# Reading a Binder Interface on a Response Regulator

An aspartate sits in a loop at one side of this target's binding site, and two of the binder's side chains hydrogen-bond to it at the outset. Around it lie hydrophobic, polar and charged patches, each asking something different of a binder.

The target is a response regulator from a Deltaproteobacteria bacterium; the sequence may be one domain of it. Response regulators are bacterial signalling proteins, typically controlled by phosphorylation. The binder is a 66-residue minibinder. All structures and binding effects here are computed, not measured.

Target sequence: MEVKEVLTLVDAAKICNVSHMTMWRWAKQGKIKTFKTLGGHHRVLWTDMIKFLEENGMDHLPERVKPRKKKVLFISDPLVGAEELVQKLRETGFLIEWATEGFEAGRTFSAFNPDCVVLNFSTPGINGPLICKTLKYDPATSPVKIIVLSDNNIHKEEALEEIGADILLPLSDNYSLLYKKILSICR

Starting binder, the first lead: MEEDMNNDEIGFLMFNLEHHKDMSDEELREYLKKKLKYLGFDDPKKAKKYIDKIMKEFKKYMKENQ

The predicted pose of the binder on its target:
Amino acid sequence: MEVKEVLTLVDAAKICNVSHMTMWRWAKQGKIKTFKTLGGHHRVLWTDMIKFLEENGMDHLPERVKPRKKKVLFISDPLVGAEELVQKLRETGFLIEWATEGFEAGRTFSAFNPDCVVLNFSTPGINGPLICKTLKYDPATSPVKIIVLSDNNIHKEEALEEIGADILLPLSDNYSLLYKKILSICR
Amino acid sequence: MEEDMNNDEIGFLMFNLEHHKDMSDEELREYLKKKLKYLGFDDPKKAKKYIDKIMKEFKKYMKENQ
């Protein structure tokens, strides 16, 4: 048995079969003992992970862990033909939520704890750059993967790095590429 | 960013505070001050206005959802 002495919150979340946001919340609540690196990222000692599992009746989880469905939140006004994409994603095993404005997006994000956000920068009334920067600023949400859809005909790597998105795609009525990117980024 | 923050932006930031609900009010305000500066809201008077509104909405939200 070779187990890491120190786990990331992502590793800990996988062991517990919960989202990274849930694991971060447990760390903040003191339900699991953590420490922070110099970069401000939470870490869990393996011994503390084992203690947490035992205290919560979860010490058998490694042998019976079921695959957790990945969660995708769409933040966009309605998209033509997207119902078929959403249906295909659900049939593939994803949980899907959709928000059409910034307040609703905040509420849904908090309640849903997505693994991935698909964010349409062309949605009226949504400040896409603010959403991206907000999520990437905070260690609790920075692991969430962000796919940005833009109707800008020019995609620049500098814009991707500046806004903190993981993937930048052109806004399109053909969702085959978006579907493939969601599969790739939301393992 | 010189534009005033609208209610949707305030709401998004307010819900994001749930990840920090264990912080004291003073800690949350300092966190928000740094976050708003990072987001480009550097004007001290506007930043204080936004922080006050976000904190008020967050405390109302937390009370209603406990």

The aspartate is the target's Asp138, met by the binder's His20 and Tyr31. Binder helix 1 supplies most of the contacts, and helix 2 adds others around the target's Tyr137. Every mutation below is in the binder, and each candidate is compared with the current lead.

## The loop after helix 1

Does the K21E candidate hold on to the target more tightly? Lys21 sits in the loop after helix 1 and makes no lasting contact with the target.

Prediction: seemingly not; its grip loosens, and the lead stays. Glu21 now rests against the target's Trp24, binder Glu18 gains Met21, and binder His19 hydrogen-bonds to the target's His20. These added contacts do not explain the poorer result.

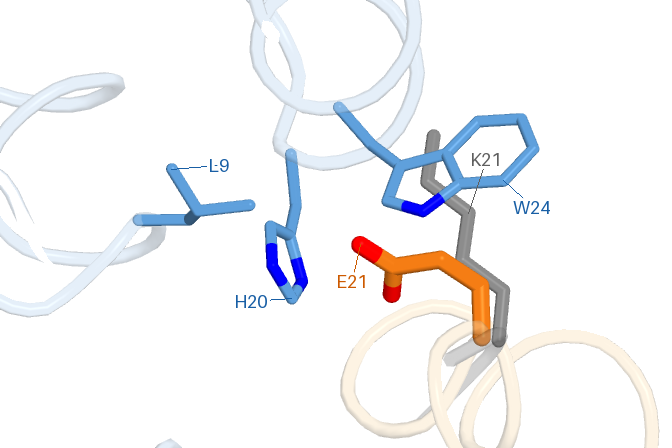
K21E beside target residues Leu9, His20 and Trp24, with the old side chain gray, the new one orange and the target blue. The close-ups each come from a single predicted structure, whose polar contacts are dashed; only those that persist from model to model count as bonds in the text.

## The Phe103 and Arg107 patch

Which direction does binding move with F15H? Phe15, in helix 1, lies against the target's Phe103, Gly106 and Arg107.

Prediction: sharply downward, so the lead is unchanged. The model finds no reliable placement for His15, so its contacts cannot be read. A likely reason is that histidine is smaller and more polar than phenylalanine, a poorer match for this patch.

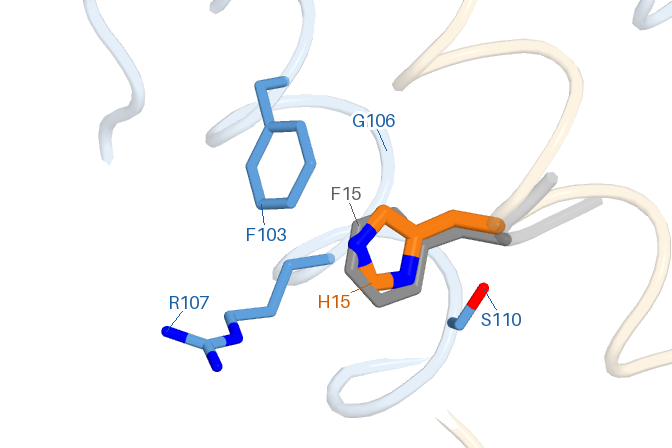
F15H near target residues Phe103, Gly106, Arg107 and Ser110.

Does F15E retain, exceed or fall short of the lead's binding? The same Phe15 contacts are at stake, now with an acidic replacement.

Prediction: it falls far short, and the lead stays. Again the modelled placement is unreliable. Glutamate has no aromatic ring to offer Phe103, and its possible attraction to Arg107 apparently does not compensate.

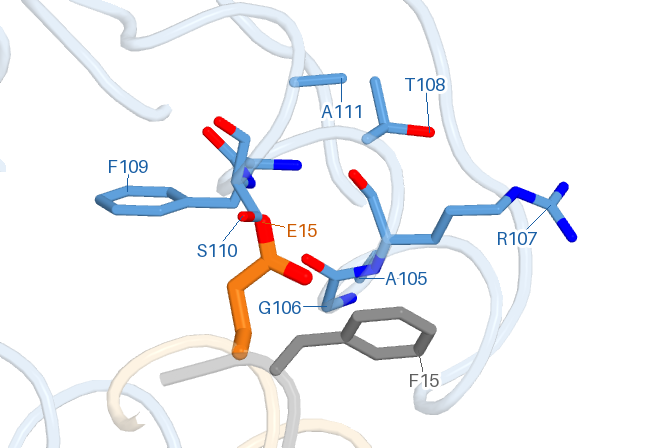
F15E laid onto the earlier design's pose, near target residues Gly106, Arg107 and Ser110.

## From Asn127 to Leu135

Consider E9H. Does it raise, lower or preserve binding? Glu9, near the start of helix 1, hydrogen-bonds to the target's Asn127 and also lies against Asn127 and Leu130.

Prediction: it lowers binding greatly, and the lead stays. His9 has no dependable modelled position. Loss of the acidic group that engages Asn127 may contribute.

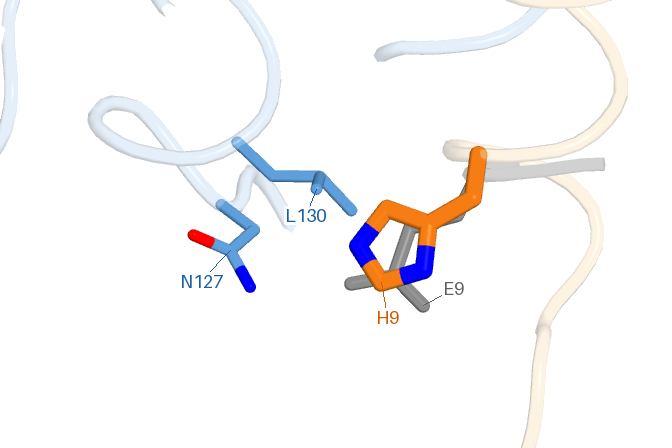
E9H near target residues Asn127 and Leu130.

Does the F12L candidate grip the target more tightly? Phe12, in helix 1, nestles among the target's Ala105, Gly106, Ile131, Thr134 and Leu135.

Prediction: seemingly not; its grip weakens greatly, and the lead stays. Leu12 cannot be placed with confidence. Leucine is still hydrophobic, so the likely loss is the size and flat shape of the aromatic ring.

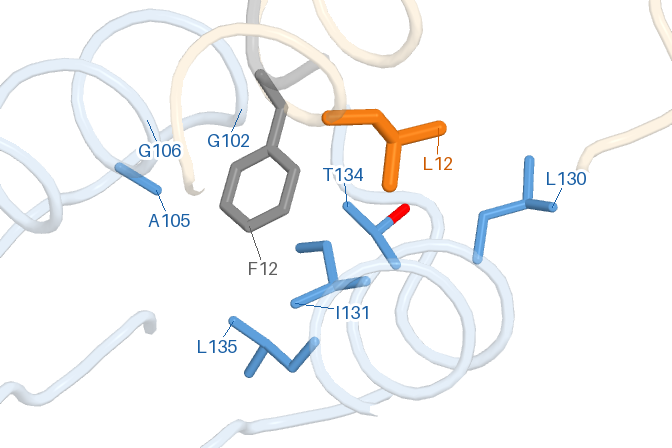
F12L near target residues Ala105, Gly106, Ile131, Thr134 and Leu135.

## From Gly102 to Thr141

Which way does binding go with D8N? Asp8, near the start of helix 1, touches the target's Gly102 and hydrogen-bonds to the backbone of Phe103, but its negative charge sits close to the target's Glu101.

Prediction: upward, and D8N joins the current lead. Asn8 keeps both favorable contacts and adds a hydrogen bond to the backbone of Gly125. Removing the repulsion from Glu101 probably helps too.

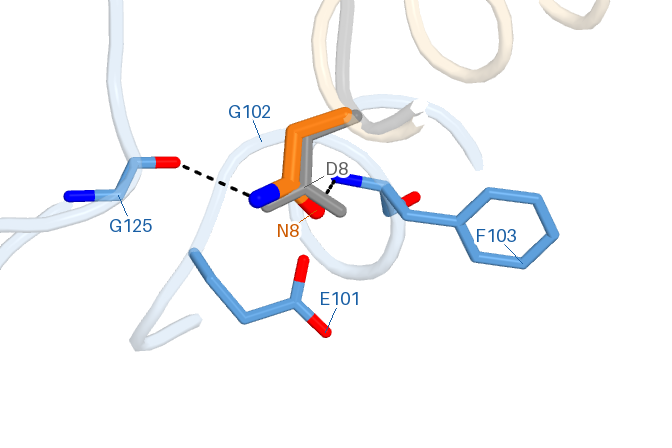
D8N near target residues Glu101, Gly102, Phe103 and Gly125.

Does H19F match, exceed or fall short of the lead? His19, toward the end of helix 1, touches the target's Ala140 and Thr141.

Prediction: it exceeds the lead and replaces it. Phe19 keeps those two contacts and reaches Met21, Arg25 and Phe109 as well. The larger hydrophobic ring probably suits this mostly apolar surface better.

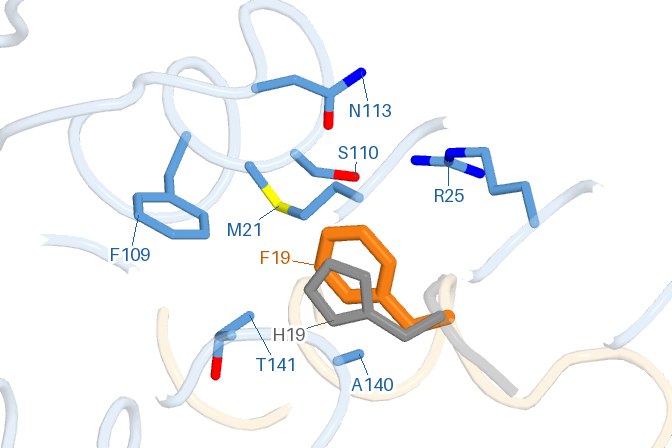
H19F near target residues Met21, Arg25, Phe109, Ala140 and Thr141.

Consider N16M: does it raise, lower or preserve binding? Asn16, in the middle of helix 1, makes only slight contact with the target's Thr134, Leu135 and Thr141.

Prediction: it raises binding, and N16M is carried forward. Met16 settles against Gly106 and Phe109, although binder Asn8 loses its hydrogen bond to the Phe103 backbone. A longer, apolar side chain probably makes better use of this position.

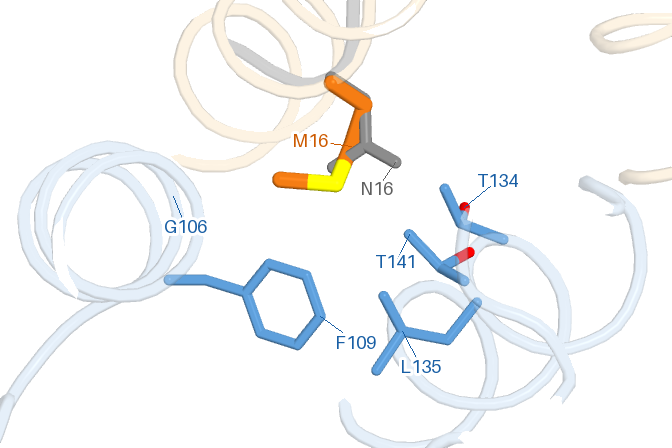
N16M near target residues Gly106, Phe109, Thr134, Leu135 and Thr141.

## The helix 1 start and the Lys28 side

Does the N8S + E9K + L13F candidate hold on more tightly? All three positions are in helix 1. Asn8 touches the target's Gly102, Glu9 hydrogen-bonds to Asn127 and touches Leu130, and Leu13 rests on Thr134.

Prediction: seemingly not; its grip loosens greatly, and the lead stays. None of the three new side chains has a trustworthy placement. Because they changed together, the drop cannot be assigned to any one of them.

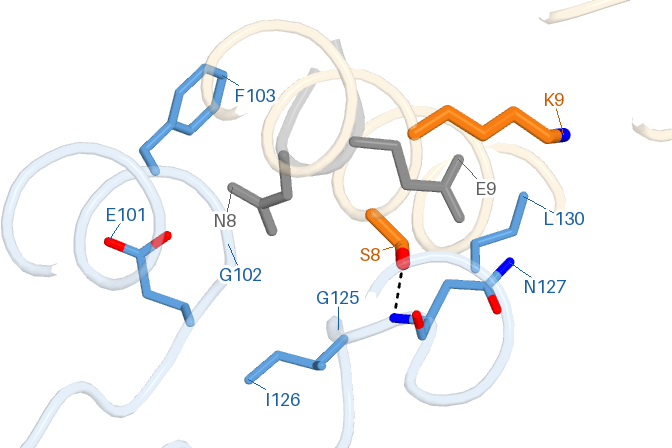
N8S and E9K near target residues Glu101, Gly102, Asn127 and Leu130.

Which direction does binding move with D22E? Asp22, in the loop after helix 1, forms a salt bridge with the target's Lys28.

Prediction: nowhere; it stays about level, and the lead is kept. Glu22 makes only marginal contact with Lys28. The negative charge is preserved, which may be enough here.

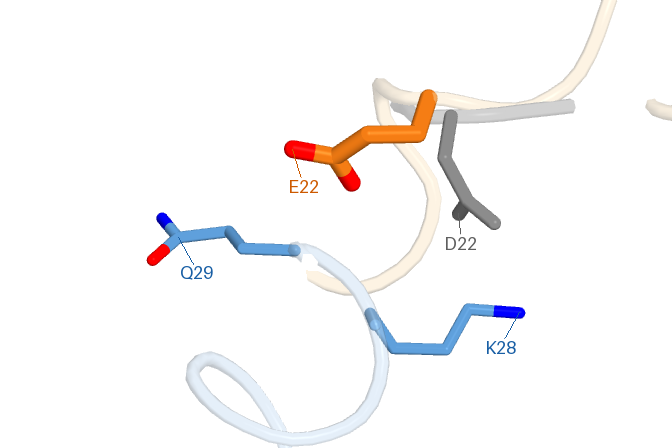
D22E near target residues Lys28 and Gln29.

Does K21E, now made in the improved lead, retain, exceed or fall short of its binding? Lys21 still has no lasting contact with the target.

Prediction: it roughly retains it, and the lead stays. Glu21 finds no lasting contact either, which fits a small effect. The same mutation scored worse in the starting design, so its effect seems to depend on the surrounding sequence.

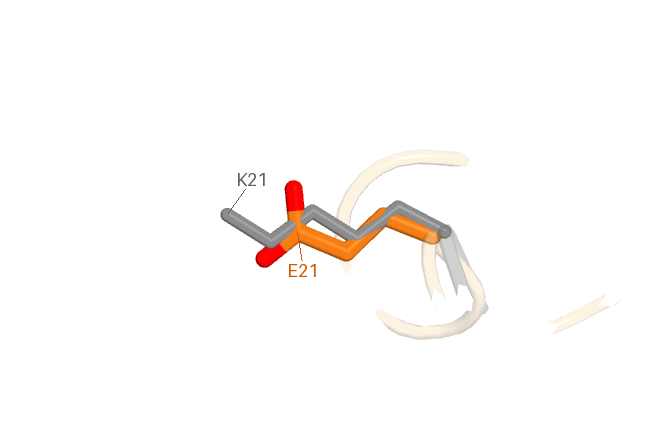
K21E, with no target residue close enough to be drawn.

## Leu130 and Tyr137

Consider L13F + F19N + F41M. Does the set raise, lower or preserve binding? Leu13 touches the target's Thr134. Phe19 covers Met21, Arg25, Phe109, Ser110, Ala140 and Thr141. Phe41, in the loop after helix 2, meets Leu130.

Prediction: it lowers binding greatly, and the lead stays. None of the new side chains is placed reliably. Phe19 had the most contacts to lose, but the trial does not separate the three mutations.

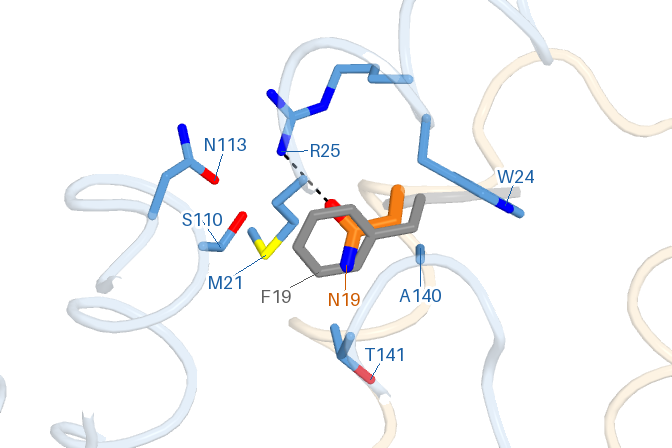
F19N near target residues Met21, Trp24, Arg25, Ser110, Ala140 and Thr141.

Does the F41L candidate hold on more tightly? Phe41 lies against the target's Leu130.

Prediction: seemingly not; its grip stays similar, and the lead is kept. Leu41 makes only light contact with Leu130. This single contact probably contributes little, and leucine remains hydrophobic.

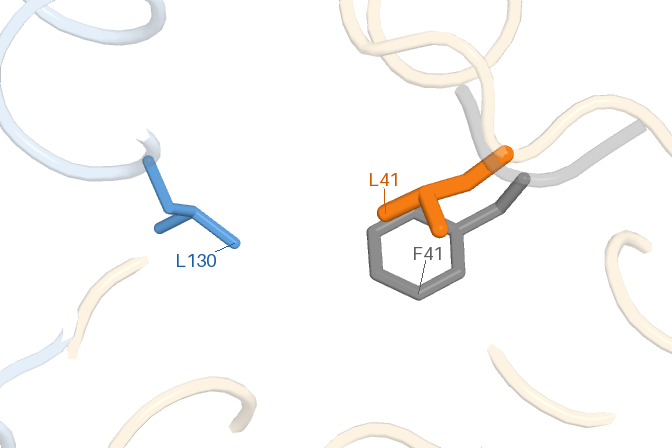
F41L near target residue Leu130.

Which way does binding go with G11A + F15Y + K35L? Gly11, in helix 1, has slight contact with the target's Phe103. Phe15 touches Phe103, Gly106 and Arg107. Lys35, in helix 2, rests on Tyr137.

Prediction: upward, and all three mutations enter the current lead. Ala11 now sits firmly against Phe103, Tyr15 touches Gly106, Arg107 and Ser110, and Leu35 reaches Thr134 as well as Tyr137. Binder Met16 leaves Gly106 and Phe109 for Thr134, Leu135 and Asp138, while binder Phe12 loses Ala105. Added hydrophobic contact may help, but the gain belongs to the set.

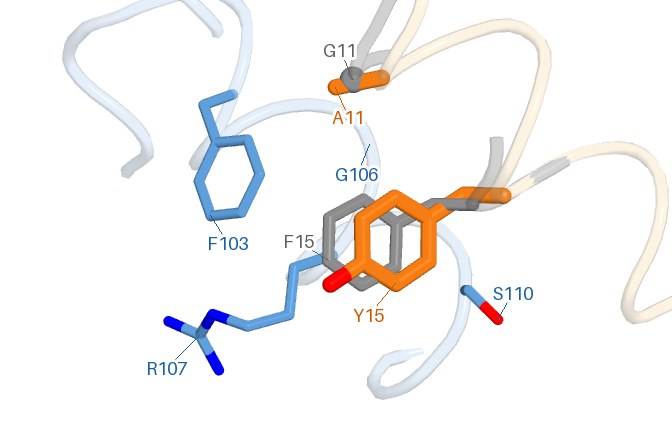
G11A and F15Y near target residues Phe103, Gly106, Arg107 and Ser110.

## Around Asp138 and Asn127

Does M16Q retain, exceed or fall short of the lead's binding? Met16 now touches the target's Thr134, Leu135, Asp138 and Thr141.

Prediction: it roughly retains it, and the lead stays. Gln16 keeps Thr134 and Asp138 and hydrogen-bonds to Asp138 and Thr141, but loses Leu135. Elsewhere, binder Phe12 regains Ala105 and Phe19 loses Arg25. New polar contacts may offset the lost hydrophobic one.

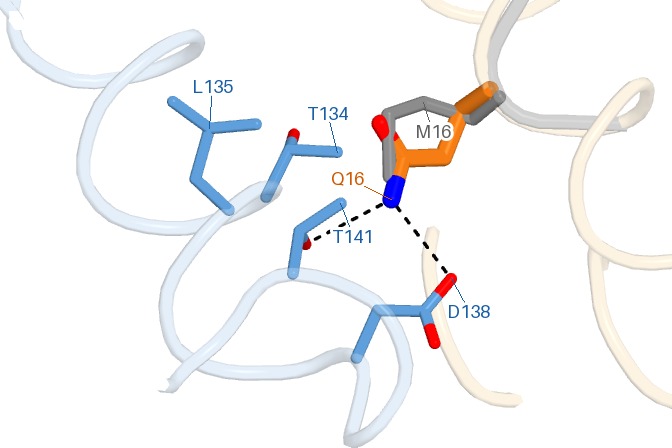
M16Q near target residues Thr134, Leu135, Asp138 and Thr141.

Consider M16E: does it raise, lower or preserve binding? The same four Met16 contacts are at stake, this time with a negative charge.

Prediction: it lowers binding, and the lead stays. Glu16 touches Thr134 and hydrogen-bonds to Thr141, but lies close to the like-charged Asp138. That repulsion is a plausible cause. Binder Phe19 also loses its backbone hydrogen bond to Trp24 and its contact with Ser110, and Phe41 loses Leu130, outweighing small gains by Phe12 and Tyr31.

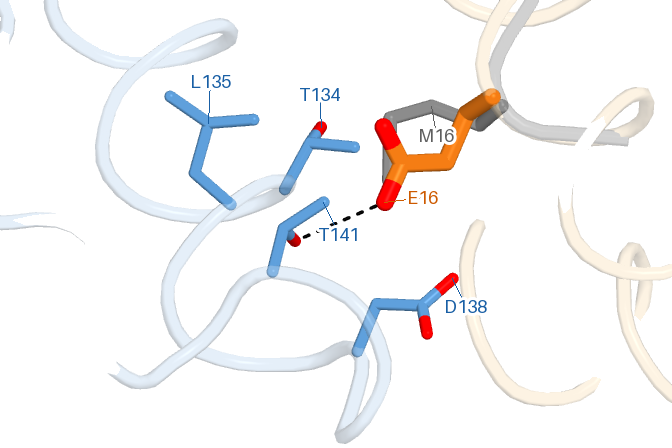
M16E near target residues Thr134, Leu135, Asp138 and Thr141.

Does the E9K candidate grip the target more tightly? Glu9 still hydrogen-bonds to the target's Asn127 and touches Leu130.

Prediction: seemingly not; its grip loosens, and the lead stays. Lys9 still touches Asn127, but the hydrogen bond and the Leu130 contact are gone. Binder Phe19 also loses Ser110. Replacing the acid with a basic group probably costs the Asn127 interaction.

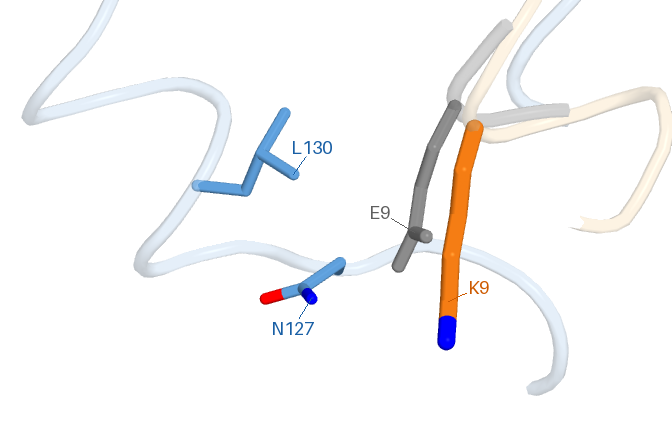
E9K near target residues Asn127 and Leu130.

## The finished design

The overall best is the lead carrying D8N, H19F, N16M, G11A, F15Y and K35L. It is predicted to bind far better than the starting design, with a confidently modelled interface.

Final binder: MEEDMNNNEIAFLMYMLEFHKDMSDEELREYLKKLLKYLGFDDPKKAKKYIDKIMKEFKKYMKENQ

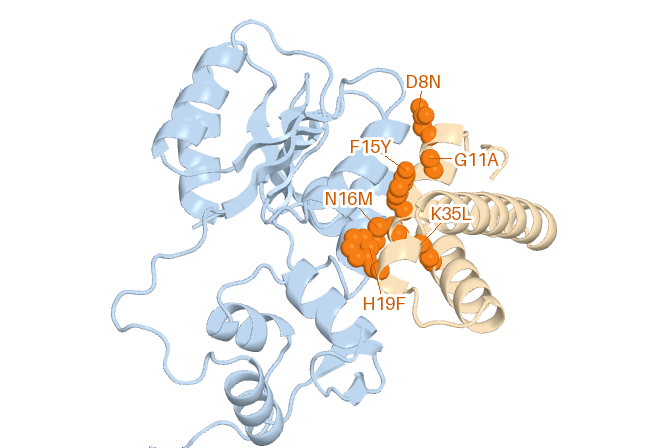
The whole final complex, with the target pale blue, the binder pale orange and the side chains that differ from the start shown as orange spheres.

## What this target wants from a binder

The predictions favor a helix 1 with aromatic side chains at three positions. Position 12 wants phenylalanine, since leucine costs a great deal. Position 15 accepts phenylalanine, or tyrosine as part of a winning set, but not histidine or glutamate. Position 19 favors phenylalanine over histidine, filling the surface from Met21 to Thr141.

Polar positions are more particular. Position 9 favors glutamate for Asn127, as histidine and lysine both lose ground. Position 8 favors asparagine over aspartate, next to Glu101. Position 16 favors methionine over asparagine; glutamine does about as well as methionine, but glutamate does worse beside Asp138.

Alanine at 11 and leucine at 35 look favorable, though they were tested only together with F15Y. Positions 22 and 41 tolerate the similar residues tried, while K21E gives mixed results.

The main things to avoid are negative charge near Glu101 or Asp138, and the loss of aromatic rings at positions 12 and 15.